# Designing a nanobody against a DUF3515 family protein

The target is a DUF3515 family protein from Tetrasphaera.

Target sequence: MASPLTACGNGSVGLAVPSHAGAAACARMPWPTALGELTARSTDPADPAVAAWGDPAVIARCGLTPPGPTTDPCITVDGTDWIIRELSDGAAFTTFGTDPAVEVLIPRAYAPEPMLLTDFDAAVATLPTTGRRCVGKSAG

Starting nanobody, numbered sequentially along the chain: EVQLVESGGGLVQAGESLRLSCAASGSLSNAALAGWYRQPPGKQREGVAAIINFDPIFYAESVKGRFAISKANAKNTVYLQMNSLRPEDTAVYYCKVSINRKQYWGQGTQVTVSS

The two are predicted to dock like this:
Amino acid sequence: MASPLTACGNGSVGLAVPSHAGAAACARMPWPTALGELTARSTDPADPAVAAWGDPAVIARCGLTPPGPTTDPCITVDGTDWIIRELSDGAAFTTFGTDPAVEVLIPRAYAPEPMLLTDFDAAVATLPTTGRRCVGKSAG
Amino acid sequence: EVQLVESGGGLVQAGESLRLSCAASGSLSNAALAGWYRQPPGKQREGVAAIINFDPIFYAESVKGRFAISKANAKNTVYLQMNSLRPEDTAVYYCKVSINRKQYWGQGTQVTVSS
Repeated sequence: MASPLTACGNGSVGLAVPSHAGAAACARMPWPTALGELTARSTDPADPAVAAWGDPAVIARCGLTPPGPTTDPCITVDGTDWIIRELSDGAAFTTFGTDPAVEVLIPRAYAPEPMLLTDFDAAVATLPTTGRRCVGKSAG
Repeated sequence: EVQLVESGGGLVQAGESLRLSCAASGSLSNAALAGWYRQPPGKQREGVAAIINFDPIFYAESVKGRFAISKANAKNTVYLQMNSLRPEDTAVYYCKVSINRKQYWGQGTQVTVSS
């Protein structure tokens, strides 16, 4: 009963599992074991399609619906296009051109946030591609 | 197989400038990311600035407006211009590049800013 009032901000990272996390491509995501200097953390719920590192947490999730056309900025890191969405406390980076999509949430404490995206090269390389690329890189 | 060598570090007083260079043993034209990290004394390594091919340059909040990163592909070199230096900028500065999905790091160069 004594609850999880102290349920752990320090041990587990709460997150939502994406709707398509059950896709075969998400079942064996080779998430990095460490993200730069940041160490892996458990997630709640635990699922192979999701992973987290550090405090504040970087959160990666596989199984998102591929983004459609957008005016949000797009950057290319190691051959992977990422749509950037600004958040109040960081940025969300969602793959464009993979199906399912992967989203990485990076707290502003780790700016410049895109420097961590190179650690996801192996994971993203396992995803099926749609053949689409961002055009113009800064605004599709 | 790509080697990176940083240079340009040293001891300076607060308010002064330094320019760091990172010379690569191979072409940087296909580098997907080139950037700088630093490790302050007793702290974890932290990102400073990054150039991502054809995209906006990104900076850590603490250095915006004071530092400028650039890449000269003809010279296979990444630069970090550091202006208005502060004692808290004291750190070993490391160059990082990503080429063909492989990450390469330099050995680091010491920057010490005295008050």

Every structure and outcome here is a computational prediction, and none has been tested experimentally.

## CDR contacts around target M115, T118 and D78

Predicted binding verdict, L33S+P56D in the binder: worsened. In CDR1, L33 rests against target M115 and T118, whereas serine only grazes T118. In CDR2, D56 sits closer to target I75 than proline does, but binder D55 loses its contacts with I75 and T76. Giving up leucine's hydrophobic cover of M115 is a plausible cost, though the changes aren't separated. The starting design remains the running best.

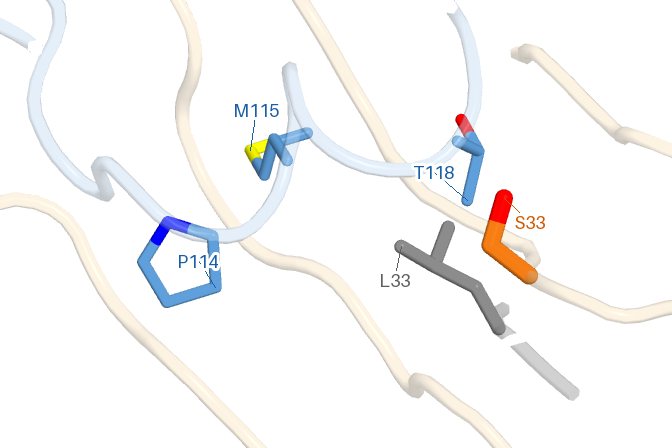
L33S near target P114, M115 and T118, with the old side chain gray, the new one orange and target residues blue. Only one of the repeated predictions is pictured each time, with dashes for its possible hydrogen bonds; some don't hold up in repeat predictions, and the text doesn't count them.

Here's the takeaway for L28I+R101F: predicted binding deteriorates. Position 28 in CDR1 makes no lasting contact either way. In CDR3, R101 hydrogen-bonds to the target backbone and lies against D78 and D121. In this mutant, phenylalanine keeps only the D121 contact, and binder S98 also loses its hydrogen bond to D78. That looser hold on D78 may explain the drop.

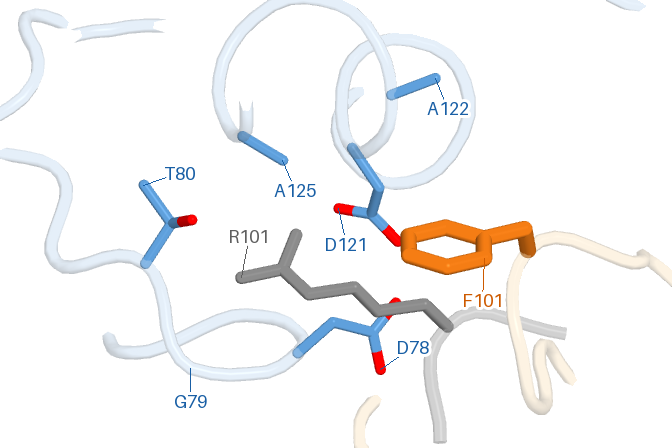
R101F beside target D78, D121, A122 and A125.

With G35L+S98Q in place, the target is predicted to be engaged far worse than by the running best. Binder G35 in CDR1 normally brushes target M115, and S98 hydrogen-bonds to target D78. The mutant has no reliable binding pose, so its contacts can't be read. Both changes enlarge small residues, which suggests crowding.

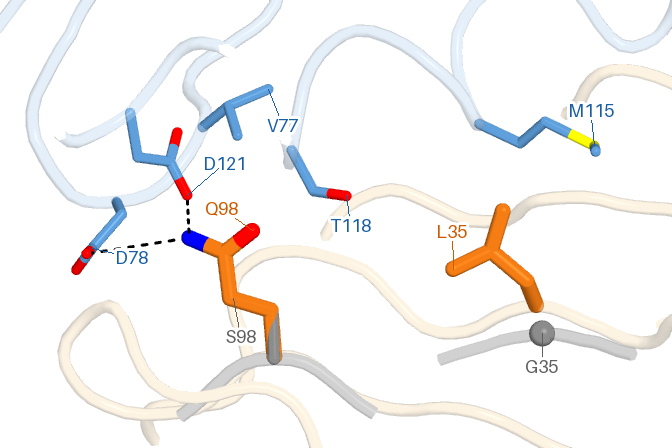
G35L and S98Q near target D78, M115, T118 and D121.

A50T+K96D within the binder's binding region is predicted to strongly disfavor binding. Binder A50 in CDR2 touches target M115, and K96 in CDR3 hydrogen-bonds to target T118. No dependable pose emerges. Threonine adds a polar branch beside methionine, while aspartate shortens position 96 and reverses its charge near an acidic helix. Either could be responsible.

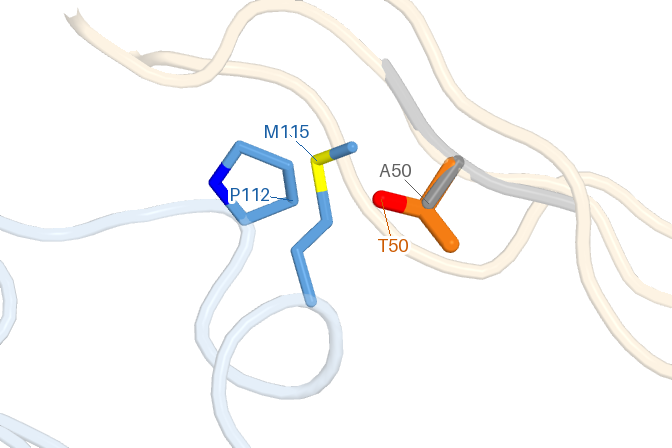
A50T, overlaid on the earlier design's pose, near target P112 and M115.

Predicted binding verdict, S98Y+R101Y in the binder: much worsened. The original CDR3 residues both hydrogen-bond to target D78, and the mutant's placement is too uncertain to show what replaces those bonds. A ring may be too large for position 98, but the tyrosines aren't tested individually.

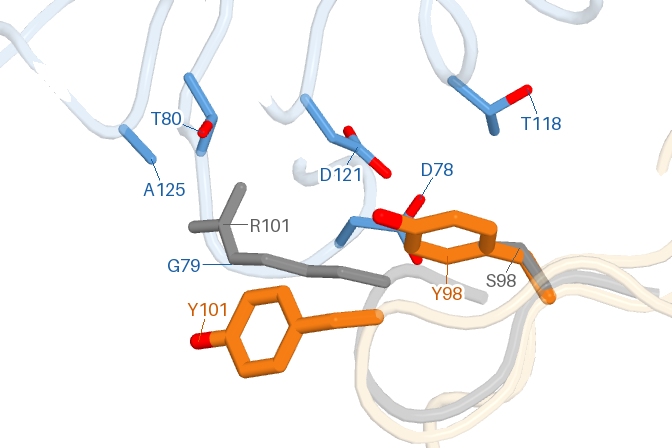
S98Y and R101Y, overlaid on the earlier design's pose, near target D78, T118 and D121.

## The target's I75 strand and neighboring helix

Here's the takeaway for N53G+P56D: predicted binding improves. Binder N53 has no stable contact, and glycine only skims target T76. D56, replacing a proline that hardly reaches target I75, lies against it and forms a salt bridge with target K137. Binder D55 lets go of the strand, while S98 now touches target T118.

Charge pairing and a more flexible CDR2 could both help. Since P56D also appears in the first mutant, L33S now looks the likelier problem there. N53G+P56D is carried forward as the running best.

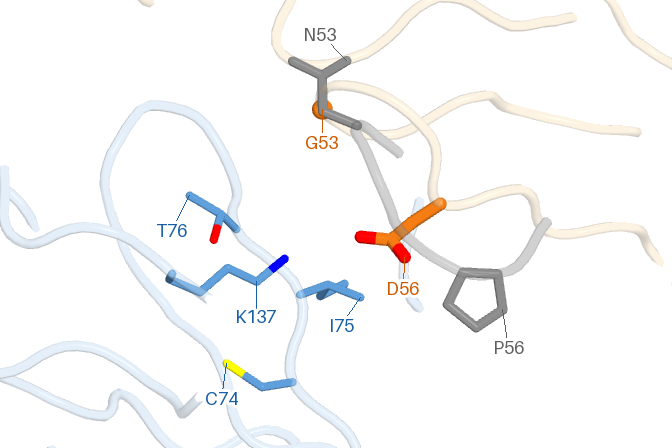
N53G and P56D beside target I75, T76 and K137.

With A32R+R101D in place, the target is expected to be engaged far worse than by the running best. Binder A32 in CDR1 touches target D78, while R101 makes a backbone hydrogen bond to D78 and contacts D121. The mutant has no trustworthy pose. Aspartate may be repelled by those acidic residues, and arginine may not fit where alanine does.

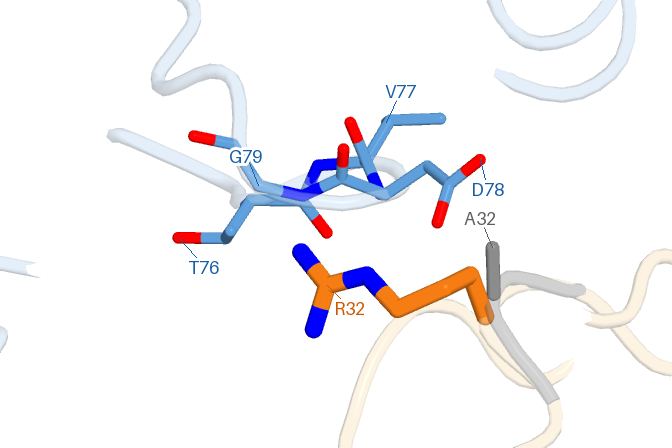
A32R, overlaid on the earlier design's pose, near target T76, V77 and D78.

A50Y+S98K in the binder is predicted to weigh heavily against binding. The small original side chains sit directly against target M115 and T118, respectively, and no convincing complex forms with their replacements. Lysine might seem suited to the nearby aspartates, but space may matter more than charge here.

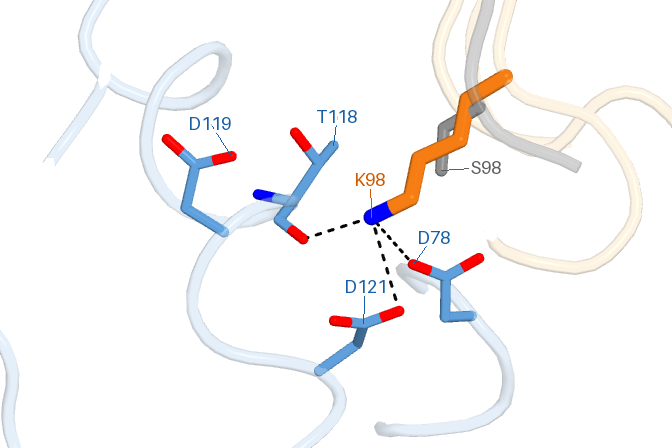
S98K near target D78, T118, D119 and D121.

Predicted binding verdict, L33V+D56I in the binder: much worsened. Valine still touches target T118 but falls short of M115. Isoleucine keeps the contact with target I75 but cannot form the K137 salt bridge. Binder F58 shifts from I75 toward target I84 and P112, and A32 leaves D78. Both shorter replacements for L33 lose M115, suggesting that leucine's reach matters, though the lost charge may contribute too.

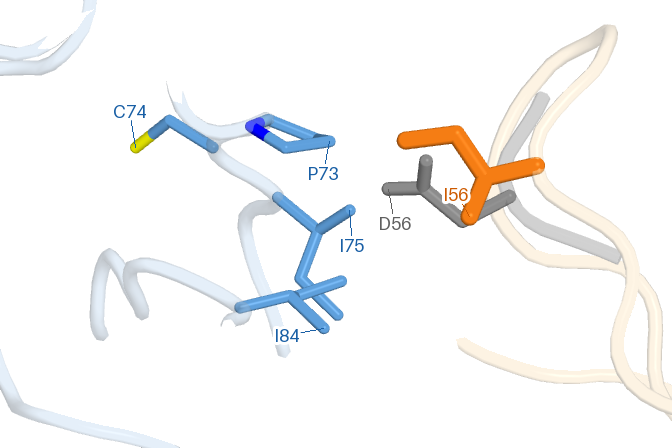
D56I near target P73, I75 and I84, with the old binder overlaid on the new pose.

Here's the takeaway for F54Y+S98A: predicted binding holds steady. Position 54 in CDR2 has no persistent contact with either ring. Alanine touches target T118 just as serine does, and binder Q103 gains a hydrogen bond to target D119. The serine hydroxyl therefore seems dispensable in this background. Neither change is kept.

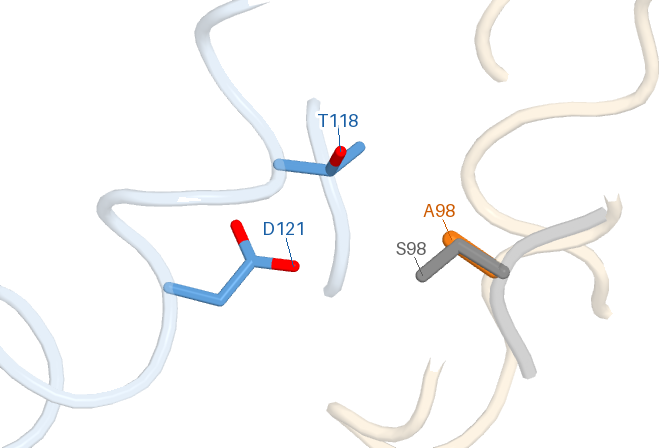
S98A beside target T118 and D121.

With A50W+S98R in place, the target is predicted to be engaged far worse than by the running best. Large side chains again replace the small ones facing target M115 and T118, and the pose is again unreliable. Every enlargement at either position has fared badly, which fits tight spaces, although each comes with a second change.

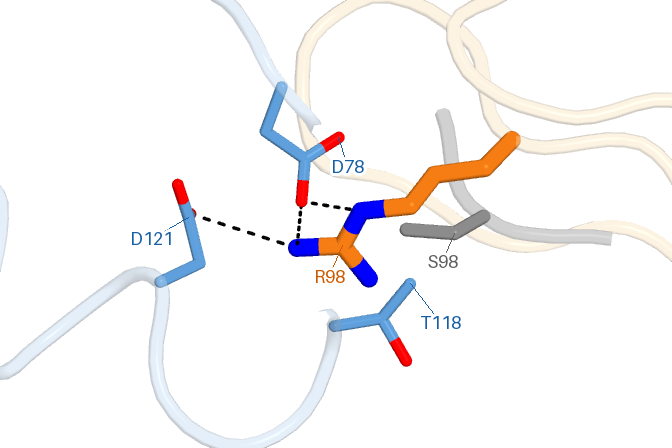
S98R near target D78, T118 and D121.

F58N+R101T in the binder is expected to strongly disfavor binding. F58 in CDR2 covers target I75 and P114, and R101 spans target D78 and D121. The mutant gives no credible pose. Asparagine is a poor substitute for a ring on a hydrophobic patch, and threonine may be too short to span the aspartates.

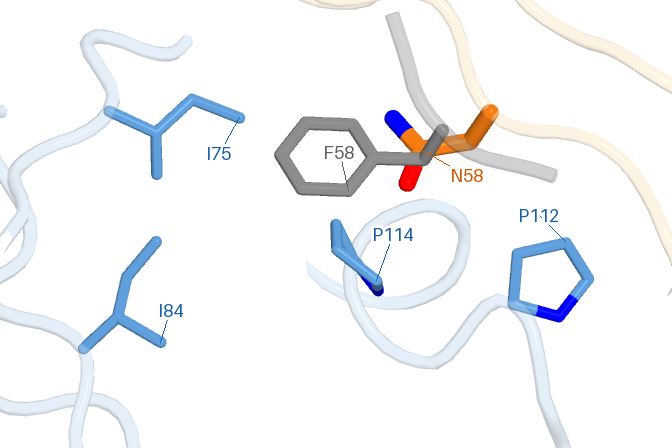
F58N near target I75, I84, P112 and P114.

Predicted binding verdict, I52T+N100S in the binder: worsened. I52 in CDR2 nestles against target I75 and P114, whereas threonine merely brushes T76. In CDR3, serine loses N100's faint contact with target D78, and binder S98 and Q103 both release target T118. Reduced hydrophobic contact at position 52 seems the likelier cause, since N100 contributes so little contact.

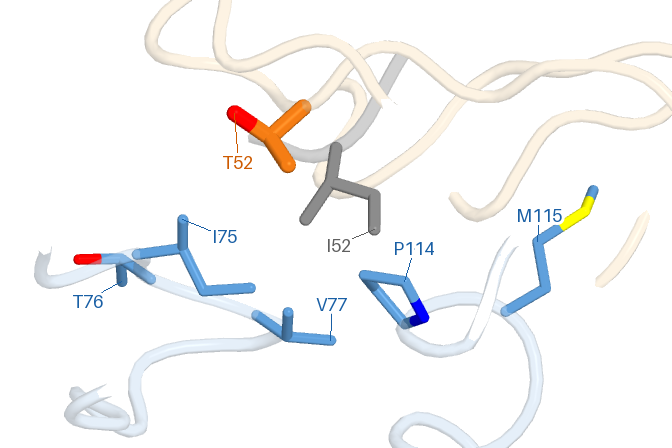
I52T near target I75, T76, P114 and M115.

## CDR3 and the edge of the interface

Here's the takeaway for R101F+Q103N: predicted binding improves. F101 preserves the backbone hydrogen bond to target D78, which needs no arginine side chain, and spreads across D78, D121, A122 and A125. The shorter N103 hydrogen-bonds to target D119 instead of T118, and framework residue R45 gains a salt bridge with target E37.

The alanines offer the ring a nonpolar surface, a plausible source of the gain. Yet R101F makes fewer contacts and fares worse alongside L28I in the starting design, so its value may depend on N103 or the altered CDR2. Both changes join the running best.

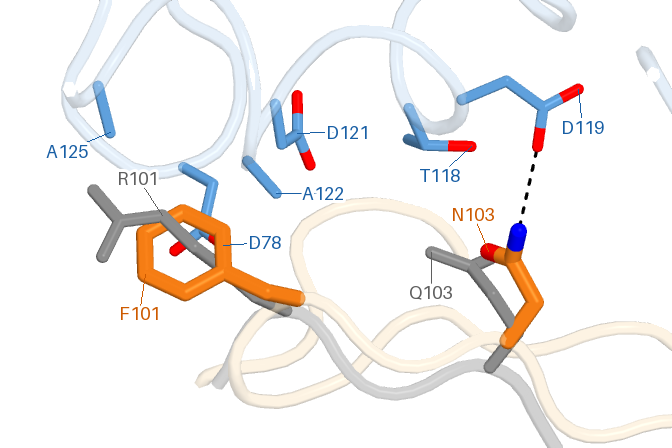
R101F and Q103N beside target D78, D119, D121, A122 and A125.

With S29A+K102R in place, the target is predicted to be engaged about as well as by the running best. Neither position 29 in CDR1 nor 102 in CDR3 holds a contact before or after, which fits the neutral result. These changes aren't kept.

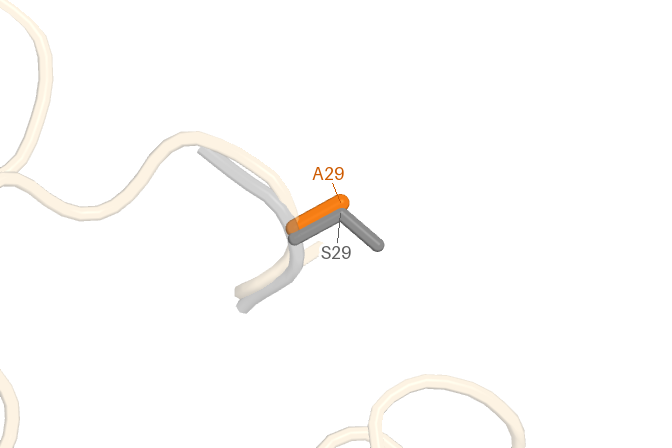
S29A, with no target residue close enough to be drawn.

## What this target wants from a binder

The best design overall is N53G+P56D+R101F+Q103N. It has a confidently modelled interface and is predicted to bind far better than the starting nanobody.

Final sequence: EVQLVESGGGLVQAGESLRLSCAASGSLSNAALAGWYRQPPGKQREGVAAIIGFDDIFYAESVKGRFAISKANAKNTVYLQMNSLRPEDTAVYYCKVSINFKNYWGQGTQVTVSS

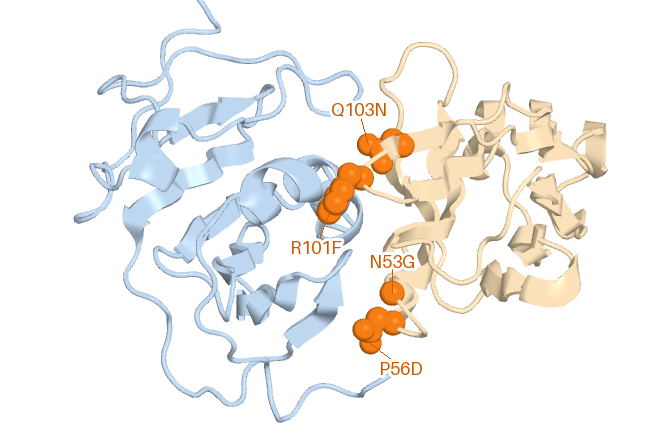
The final complex, with the target pale blue, the binder pale orange and the changed side chains as orange spheres.

The predictions favor hydrophobic cover of target I75, P114 and M115. Binder L33, Y37 and A50 meet M115, I52 meets P114, and F58 bridges I75 and P114. They also favor small residues where the surfaces come close: alanine at binder positions 32 and 50, glycine at 35, and serine or alanine at 98.

Around that core, the favored combination has G53 and D56 in CDR2, with D56 against target I75, although its K137 salt bridge isn't evident in the final model. In CDR3 it has F101 reaching from target D78 to A122 and A125, and N103 hydrogen-bonding to D119. Framework R45 pairs with target E37.

The predictions argue against shortening L33, making positions 52 or 58 polar, enlarging the small residues, or placing aspartate at 96 or 101 near the acidic helix. Because every mutant carries paired changes, these preferences are inferences, best supported where they recur, as at positions 33, 50 and 98.